# Nanobody mutations at the surface of a GIY-YIG domain protein

The target was a small GIY-YIG domain-containing protein from the Bacteroidota/Chlorobiota group of bacteria.

Target sequence: MKYYVYIIYSPGIDSYYKGQTSCLEDRLNRHNRGYEKATQHGAPWELVWSTTKPTRGEALQLEKKLKNLSREKTIEFIKKYS

Starting nanobody: QVQLVESGGGVVQPGRSLRLSCAASGFTFIVIKSGWYRQAPGKQRELVASIYSAGGLTNYADSVKGRFTISRDNSKNTMYLQMNSLKPEDTAVYYCAKLVLLSDGKPKDYWGQGTQVTVSS

This is the structural model for those sequences.
């Protein structure tokens, strides 16, 4: 099983969102269909970064780190690890 | 001046193969995603295949899975689409595209001019 950590961007609200999922394609579809309350206001969203982790714990820890980043640090992160 | 130039299109018989190339130049931005799209007459442009720079995640349209393969050669700044077992319904203009991250963090798409692929007997 793959554990994805991802960053999506909304042009409409000029914002990033960070998440974790076991099924990235399904989760992206849910974001863009408005099925996720945290992100429905910013649809449509574009995937701008992702990775896999071998364990759920590692994926959740990375997600927590990403959610704590400022906008500038998020941009720096994407540039460094792309 | 960013440029994406497609090549490798042409007229081929059903069951044959083509390899499309997309040469990129003038990019100073981080490329997030590269992809191939196609547009048949009277239809909306559709994703054919994409590949993300981070992690190498690929996506394919259901209609091309198992037949088409996206790849890249970073040393040549070139992306490829290997198209095997071509069918008449694959006839379209094929575009390469890249999603980049601008210096202010906003993503932007860049598109090539397209190359025609025609599959007919």
């Amino acid at each position: 099983m793959k554990y994805y950590v991802y960053i999506i961007y909304s042009p409409g609200i000029d914002s990033y969102y960070k998440g974790q999922t076991s099924c990235l394609e399904d989760r992206l579809n849910r974001h863009n269909r408005g099925y996720e309350k945290a992100t429905q206001h910013g649809a449509p969203w574009e995937l701008v970064w992702s990775t896999t982790k071998p364990t759920r714990g590692e994926a959740l820890q990375l997600e927590k780190k990403l959610k704590n980043l400022s906008r500038e640090k998020t941009i720096e992160f994407i540039k460094k690890y792309s | 001046q960013v440029q994406l130039v497609e090549s490798g299109g042409g007229v081929v018989q059903p069951g044959r193969s083509l390899r499309l190339s997309c040469a990129a130049s003038g990019f100073t931005f981080i490329v997030i995603k590269s992809g191939w799209y196609r547009q048949a007459p009277g239809k909306q442009r559709e994703l054919v295949a994409s590949i993300y720079s981070a992690g190498g995640l690929t996506n394919y349209a259901d209609s091309v899975k198992g037949r088409f393969t996206i790849s890249r050669d970073n040393s040549k700044n070139t992306m490829y689409l290997q198209m095997n077992s071509l069918k008449p319904e694959d006839t379209a203009v094929y575009y390469c595209a890249k999603l980049v991250l601008l210096s202010d963090g906003k993503p932007k798409d860049y598109w090539g001019q397209g190359t025609q692929v025609t599959v007919s007997s």

The site combined strand residues, including Y9, D14, Y16 and E46 through S50, with the helical R71, I75, I78 and K79 and the terminal S82. It offered nonpolar surface, charges of both signs and accessible backbone groups to the nanobody's three binding loops, CDR1, CDR2 and CDR3.

All structures and outcomes described here were predicted by computation, and none was measured. Mutations always refer to the binder, and numbering runs sequentially along each chain instead of following an antibody scheme.

## A54T

A54T, in CDR2, left predicted binding essentially unchanged. Alanine had rested against target W49, whereas threonine hydrogen-bonded to the backbone of target S50 and touched S82. The exchange may have balanced out, and alanine stayed.

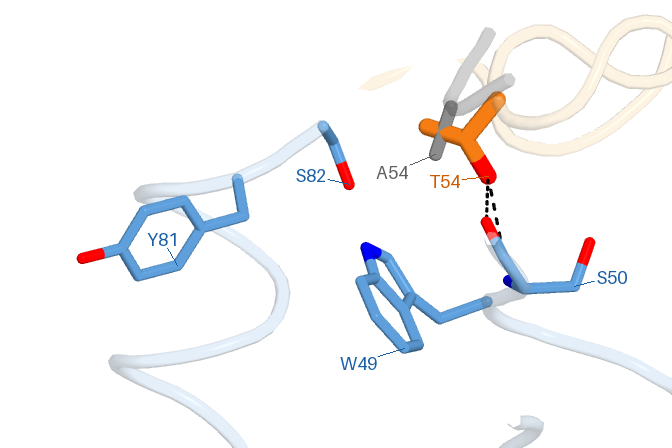
A54T, with the old side chain in gray, the new one in orange, and target W49, S50, Y81 and S82 in blue. Throughout, dashed lines are the polar contacts of just the one model drawn; the text counts only contacts that most of the models share.

## S103V

The CDR3 mutation S103V ranked level with the starting design and was not kept. Serine and valine both only grazed target K79, so the added nonpolar surface probably found little to cover.

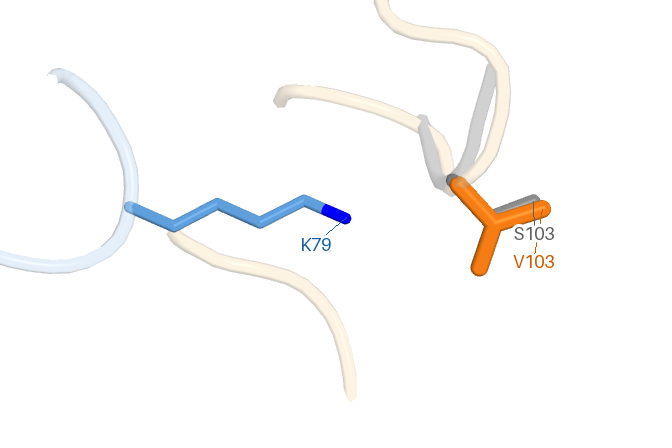
S103V beside target K79.

## I32W

With I32W in CDR1, predicted affinity fell. Isoleucine had made a hydrophobic contact with target V48, while the tryptophan design could not be placed reliably. The indole ring may have been too bulky for this spot.

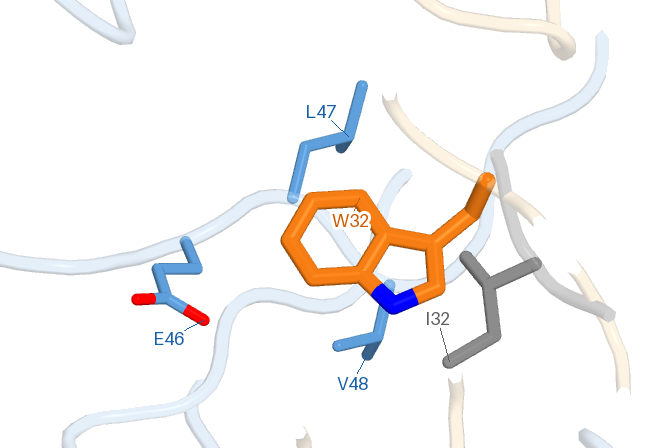
I32W near target E46, L47 and V48.

## L99F

L99F, in CDR3, underperformed the starting design in silico. Leucine had lain against target E46, whose side chain has a short nonpolar stem. The phenylalanine design's binding geometry was uncertain, so a poor fit of the rigid ring was only a possible cause.

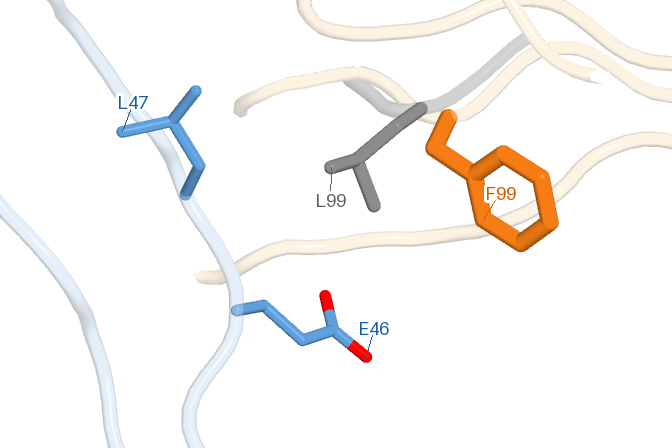
L99F with target E46 and L47.

## I32M

The I32M design was predicted to bind worse. No dependable arrangement emerged to replace the isoleucine contact with target V48. Methionine is similar in size but unbranched and more flexible, which suggested that shape mattered here as well as bulk.

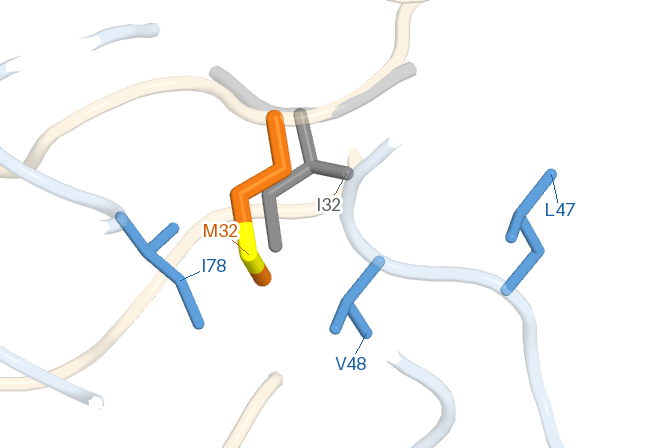
I32M alongside target L47, V48 and I78.

## A54S

A54S raised predicted affinity sharply and gave the best design so far. Serine preserved alanine's contact with target W49 and added a hydrogen bond to the backbone of S50. Threonine had made that bond without retaining W49, so the smaller serine apparently allowed both interactions at once.

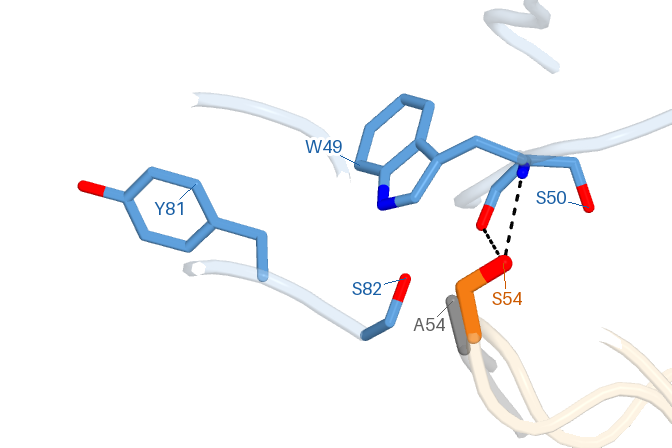
A54S among target W49, S50, Y81 and S82.

## G105V

Added to the A54S design, G105V ranked far lower. The backbone of this CDR3 glycine had hydrogen-bonded to target Y16, but the valine design had no trustworthy placement. Glycine permits close approach and backbone angles unfavorable to valine, and the loop may have needed either.

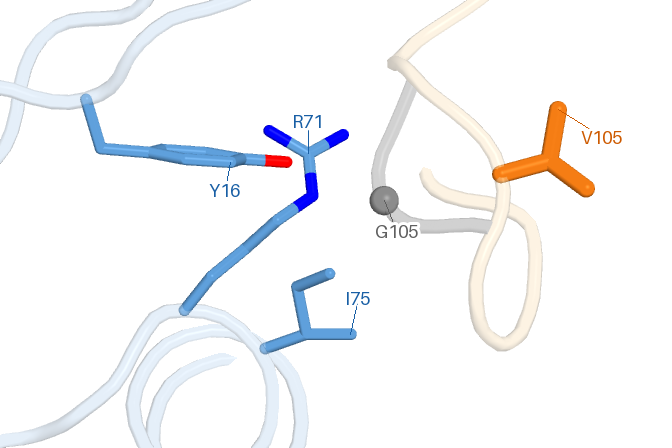
G105V near target Y16, R71 and I75.

## I32L

I32L made no appreciable difference to predicted binding, and isoleucine was retained. Leucine maintained the contact with target V48. Binder P107 also reached V48, while binder D104 lost its backbone hydrogen bond to target R71. Set beside tryptophan and methionine, this suggested a preference for branched aliphatic side chains.

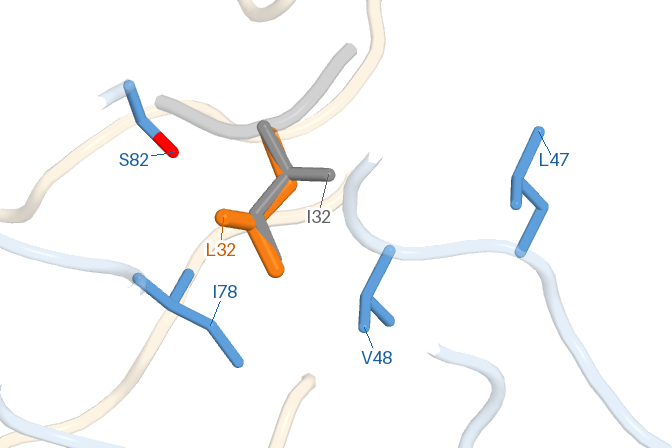
I32L with target L47, V48, I78 and S82.

## I30E

Predicted binding was reduced by I30E in CDR1. Like isoleucine, glutamate leaned against target K79, and it also touched S82, but no salt bridge to the lysine appeared. Partly burying an unpaired charge could have cost more than the extra contact returned.

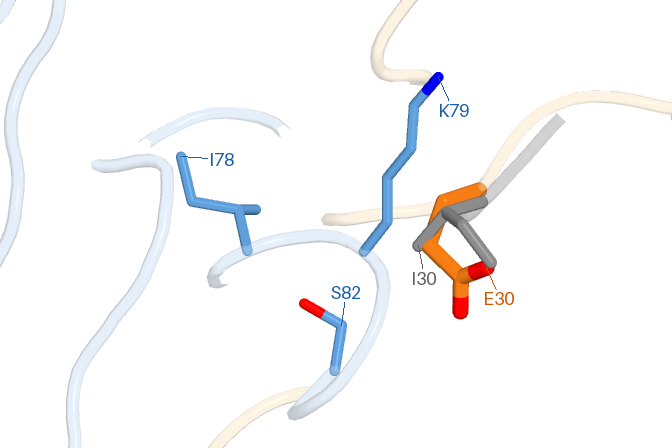
I30E beside target I78, K79 and S82.

## K106P

The K106P design was predicted to bind much worse. In the best design so far, this CDR3 lysine formed a salt bridge with target D14; with proline, the complex could not be modelled with confidence. Proline removes the charge and constrains the backbone, and either effect could have contributed.

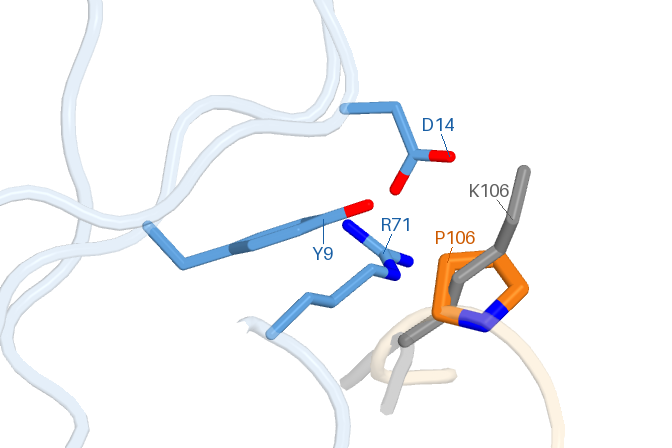
K106P near target Y9, D14 and R71.

## V31T

V31T, in CDR1, outperformed the best design so far in silico and was carried forward with A54S. Neither valine nor the similarly shaped but more polar threonine touched the target consistently, so the contacts did not explain the gain.

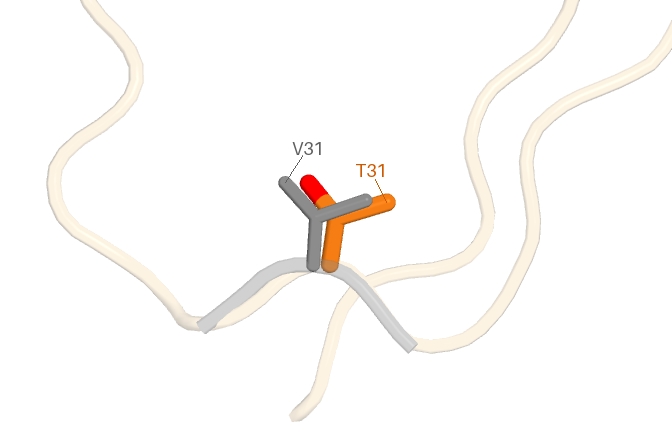
V31T, with no target residue close enough to be drawn.

## K106E

On the V31T+A54S background, K106E made predicted affinity fall steeply. Lysine had paired with target D14, and glutamate would be expected to repel that aspartate, although the new design's placement was unreliable. Together with the proline result, this pointed to a need for positive charge.

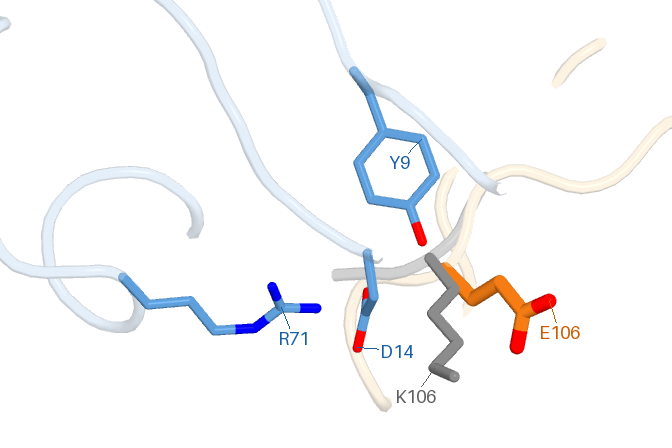
K106E laid onto the earlier design's pose, with target Y9, D14 and R71.

## S103A

Predicted binding was about the same with S103A, which was not adopted. Both serine and alanine made only glancing contact with target I75 and K79. As with valine earlier, losing the hydroxyl seemed to matter little at this peripheral position.

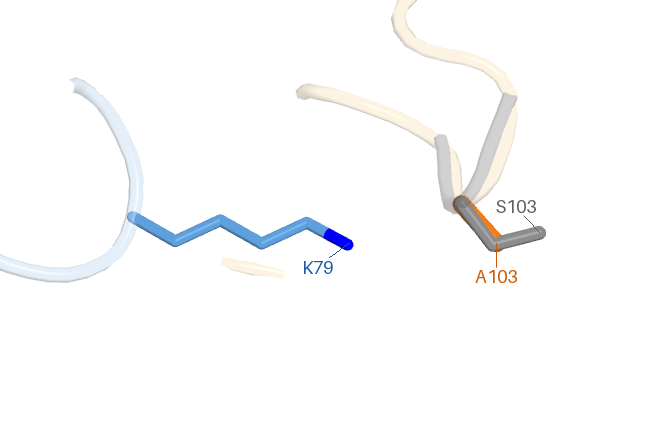
S103A beside target K79.

## I30T

I30T improved predicted binding and joined V31T+A54S in the best design so far. Threonine sat against target K79, as isoleucine had, so the contacts alone gave no explanation. A small, neutral polar group may have suited the lysine's surroundings better than either a hydrocarbon or the longer, charged glutamate.

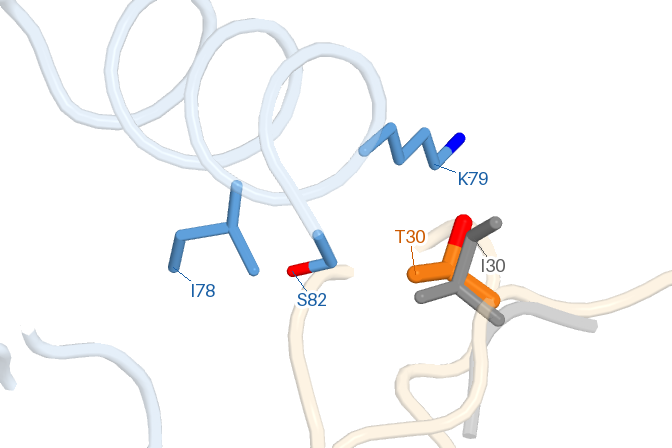
I30T with target I78, K79 and S82.

## Y52V

Y52V, in CDR2, ranked far below the best design so far. Valine still met target L47, as tyrosine had. Elsewhere, binder K33 gained a hydrogen bond to the L47 backbone and binder L101 reached target K79, but the salt bridge from binder K106 to target D14 disappeared. Removing the large ring may have shifted the nanobody at that pair's expense.

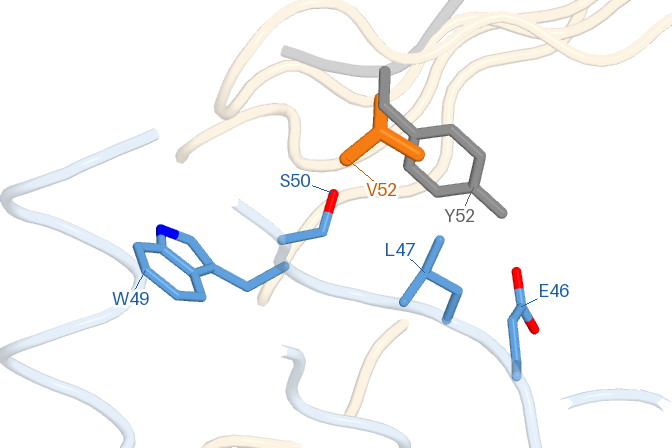
Y52V near target E46, L47, W49 and S50.

## S54D

S54D greatly reduced predicted binding. Aspartate kept both serine's contact with target W49 and its hydrogen bond to the S50 backbone, leaving the drop unexplained by contacts. One plausible cost was stripping water from a carboxylate with no positive partner.

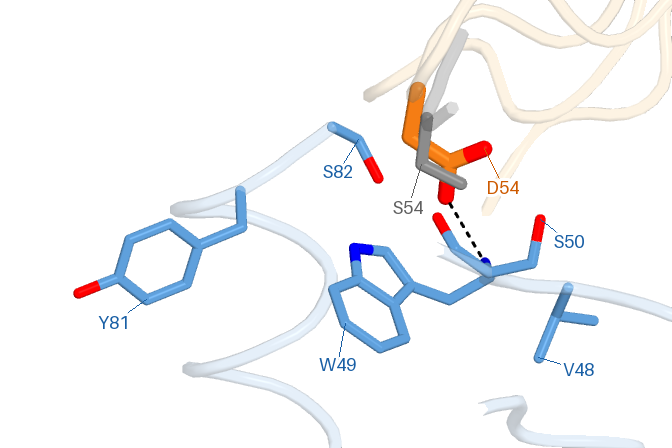
S54D among target V48, W49, S50, Y81 and S82.

## I30T+V31T+A54S

The best design overall carried I30T+V31T+A54S. It ranked far higher than the start, and its interface was predicted with moderate confidence.

Final nanobody: QVQLVESGGGVVQPGRSLRLSCAASGFTFTTIKSGWYRQAPGKQRELVASIYSSGGLTNYADSVKGRFTISRDNSKNTMYLQMNSLKPEDTAVYYCAKLVLLSDGKPKDYWGQGTQVTVSS

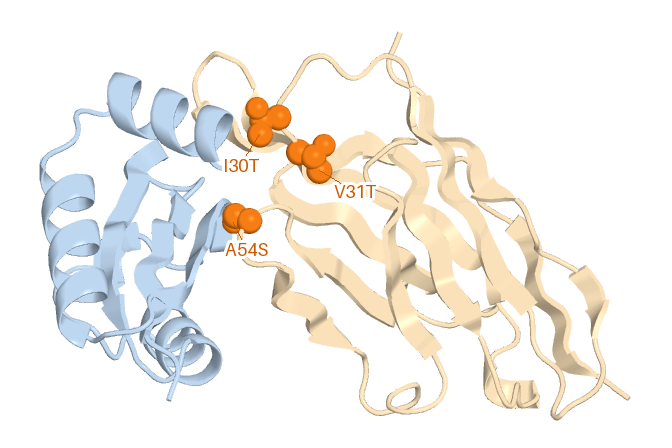
The whole final complex, with the target in pale blue, the binder in pale orange and the side chains that differ from the start as orange spheres.

## What the target wanted from a binder

Along the target's E46 to S50 strand, the predictions favored a branched aliphatic residue at binder position 32 against V48, tyrosine over valine at 52 against L47, and a small, neutral hydroxyl side chain at 54 that engaged both W49 and the S50 backbone. In CDR3, they favored glycine at 105 beside target Y16 and a positive charge at 106 opposite target D14. Threonine was preferred at 30, next to target K79, and at 31, while 103 tolerated both small substitutions.

The rest of the modelled interface included binder K33 in a salt bridge with target E46, binder D104 in a backbone hydrogen bond to target R71, and binder S53, L99, L101 and P107 against target S82, E46, I78 and Y9, respectively. Of these, only L99 was varied.

The predictions argued against acidic residues at binder positions 30, 54 and 106, aromatic replacements at 32 and 99, methionine at 32, valine at 52 or 105, and proline at 106.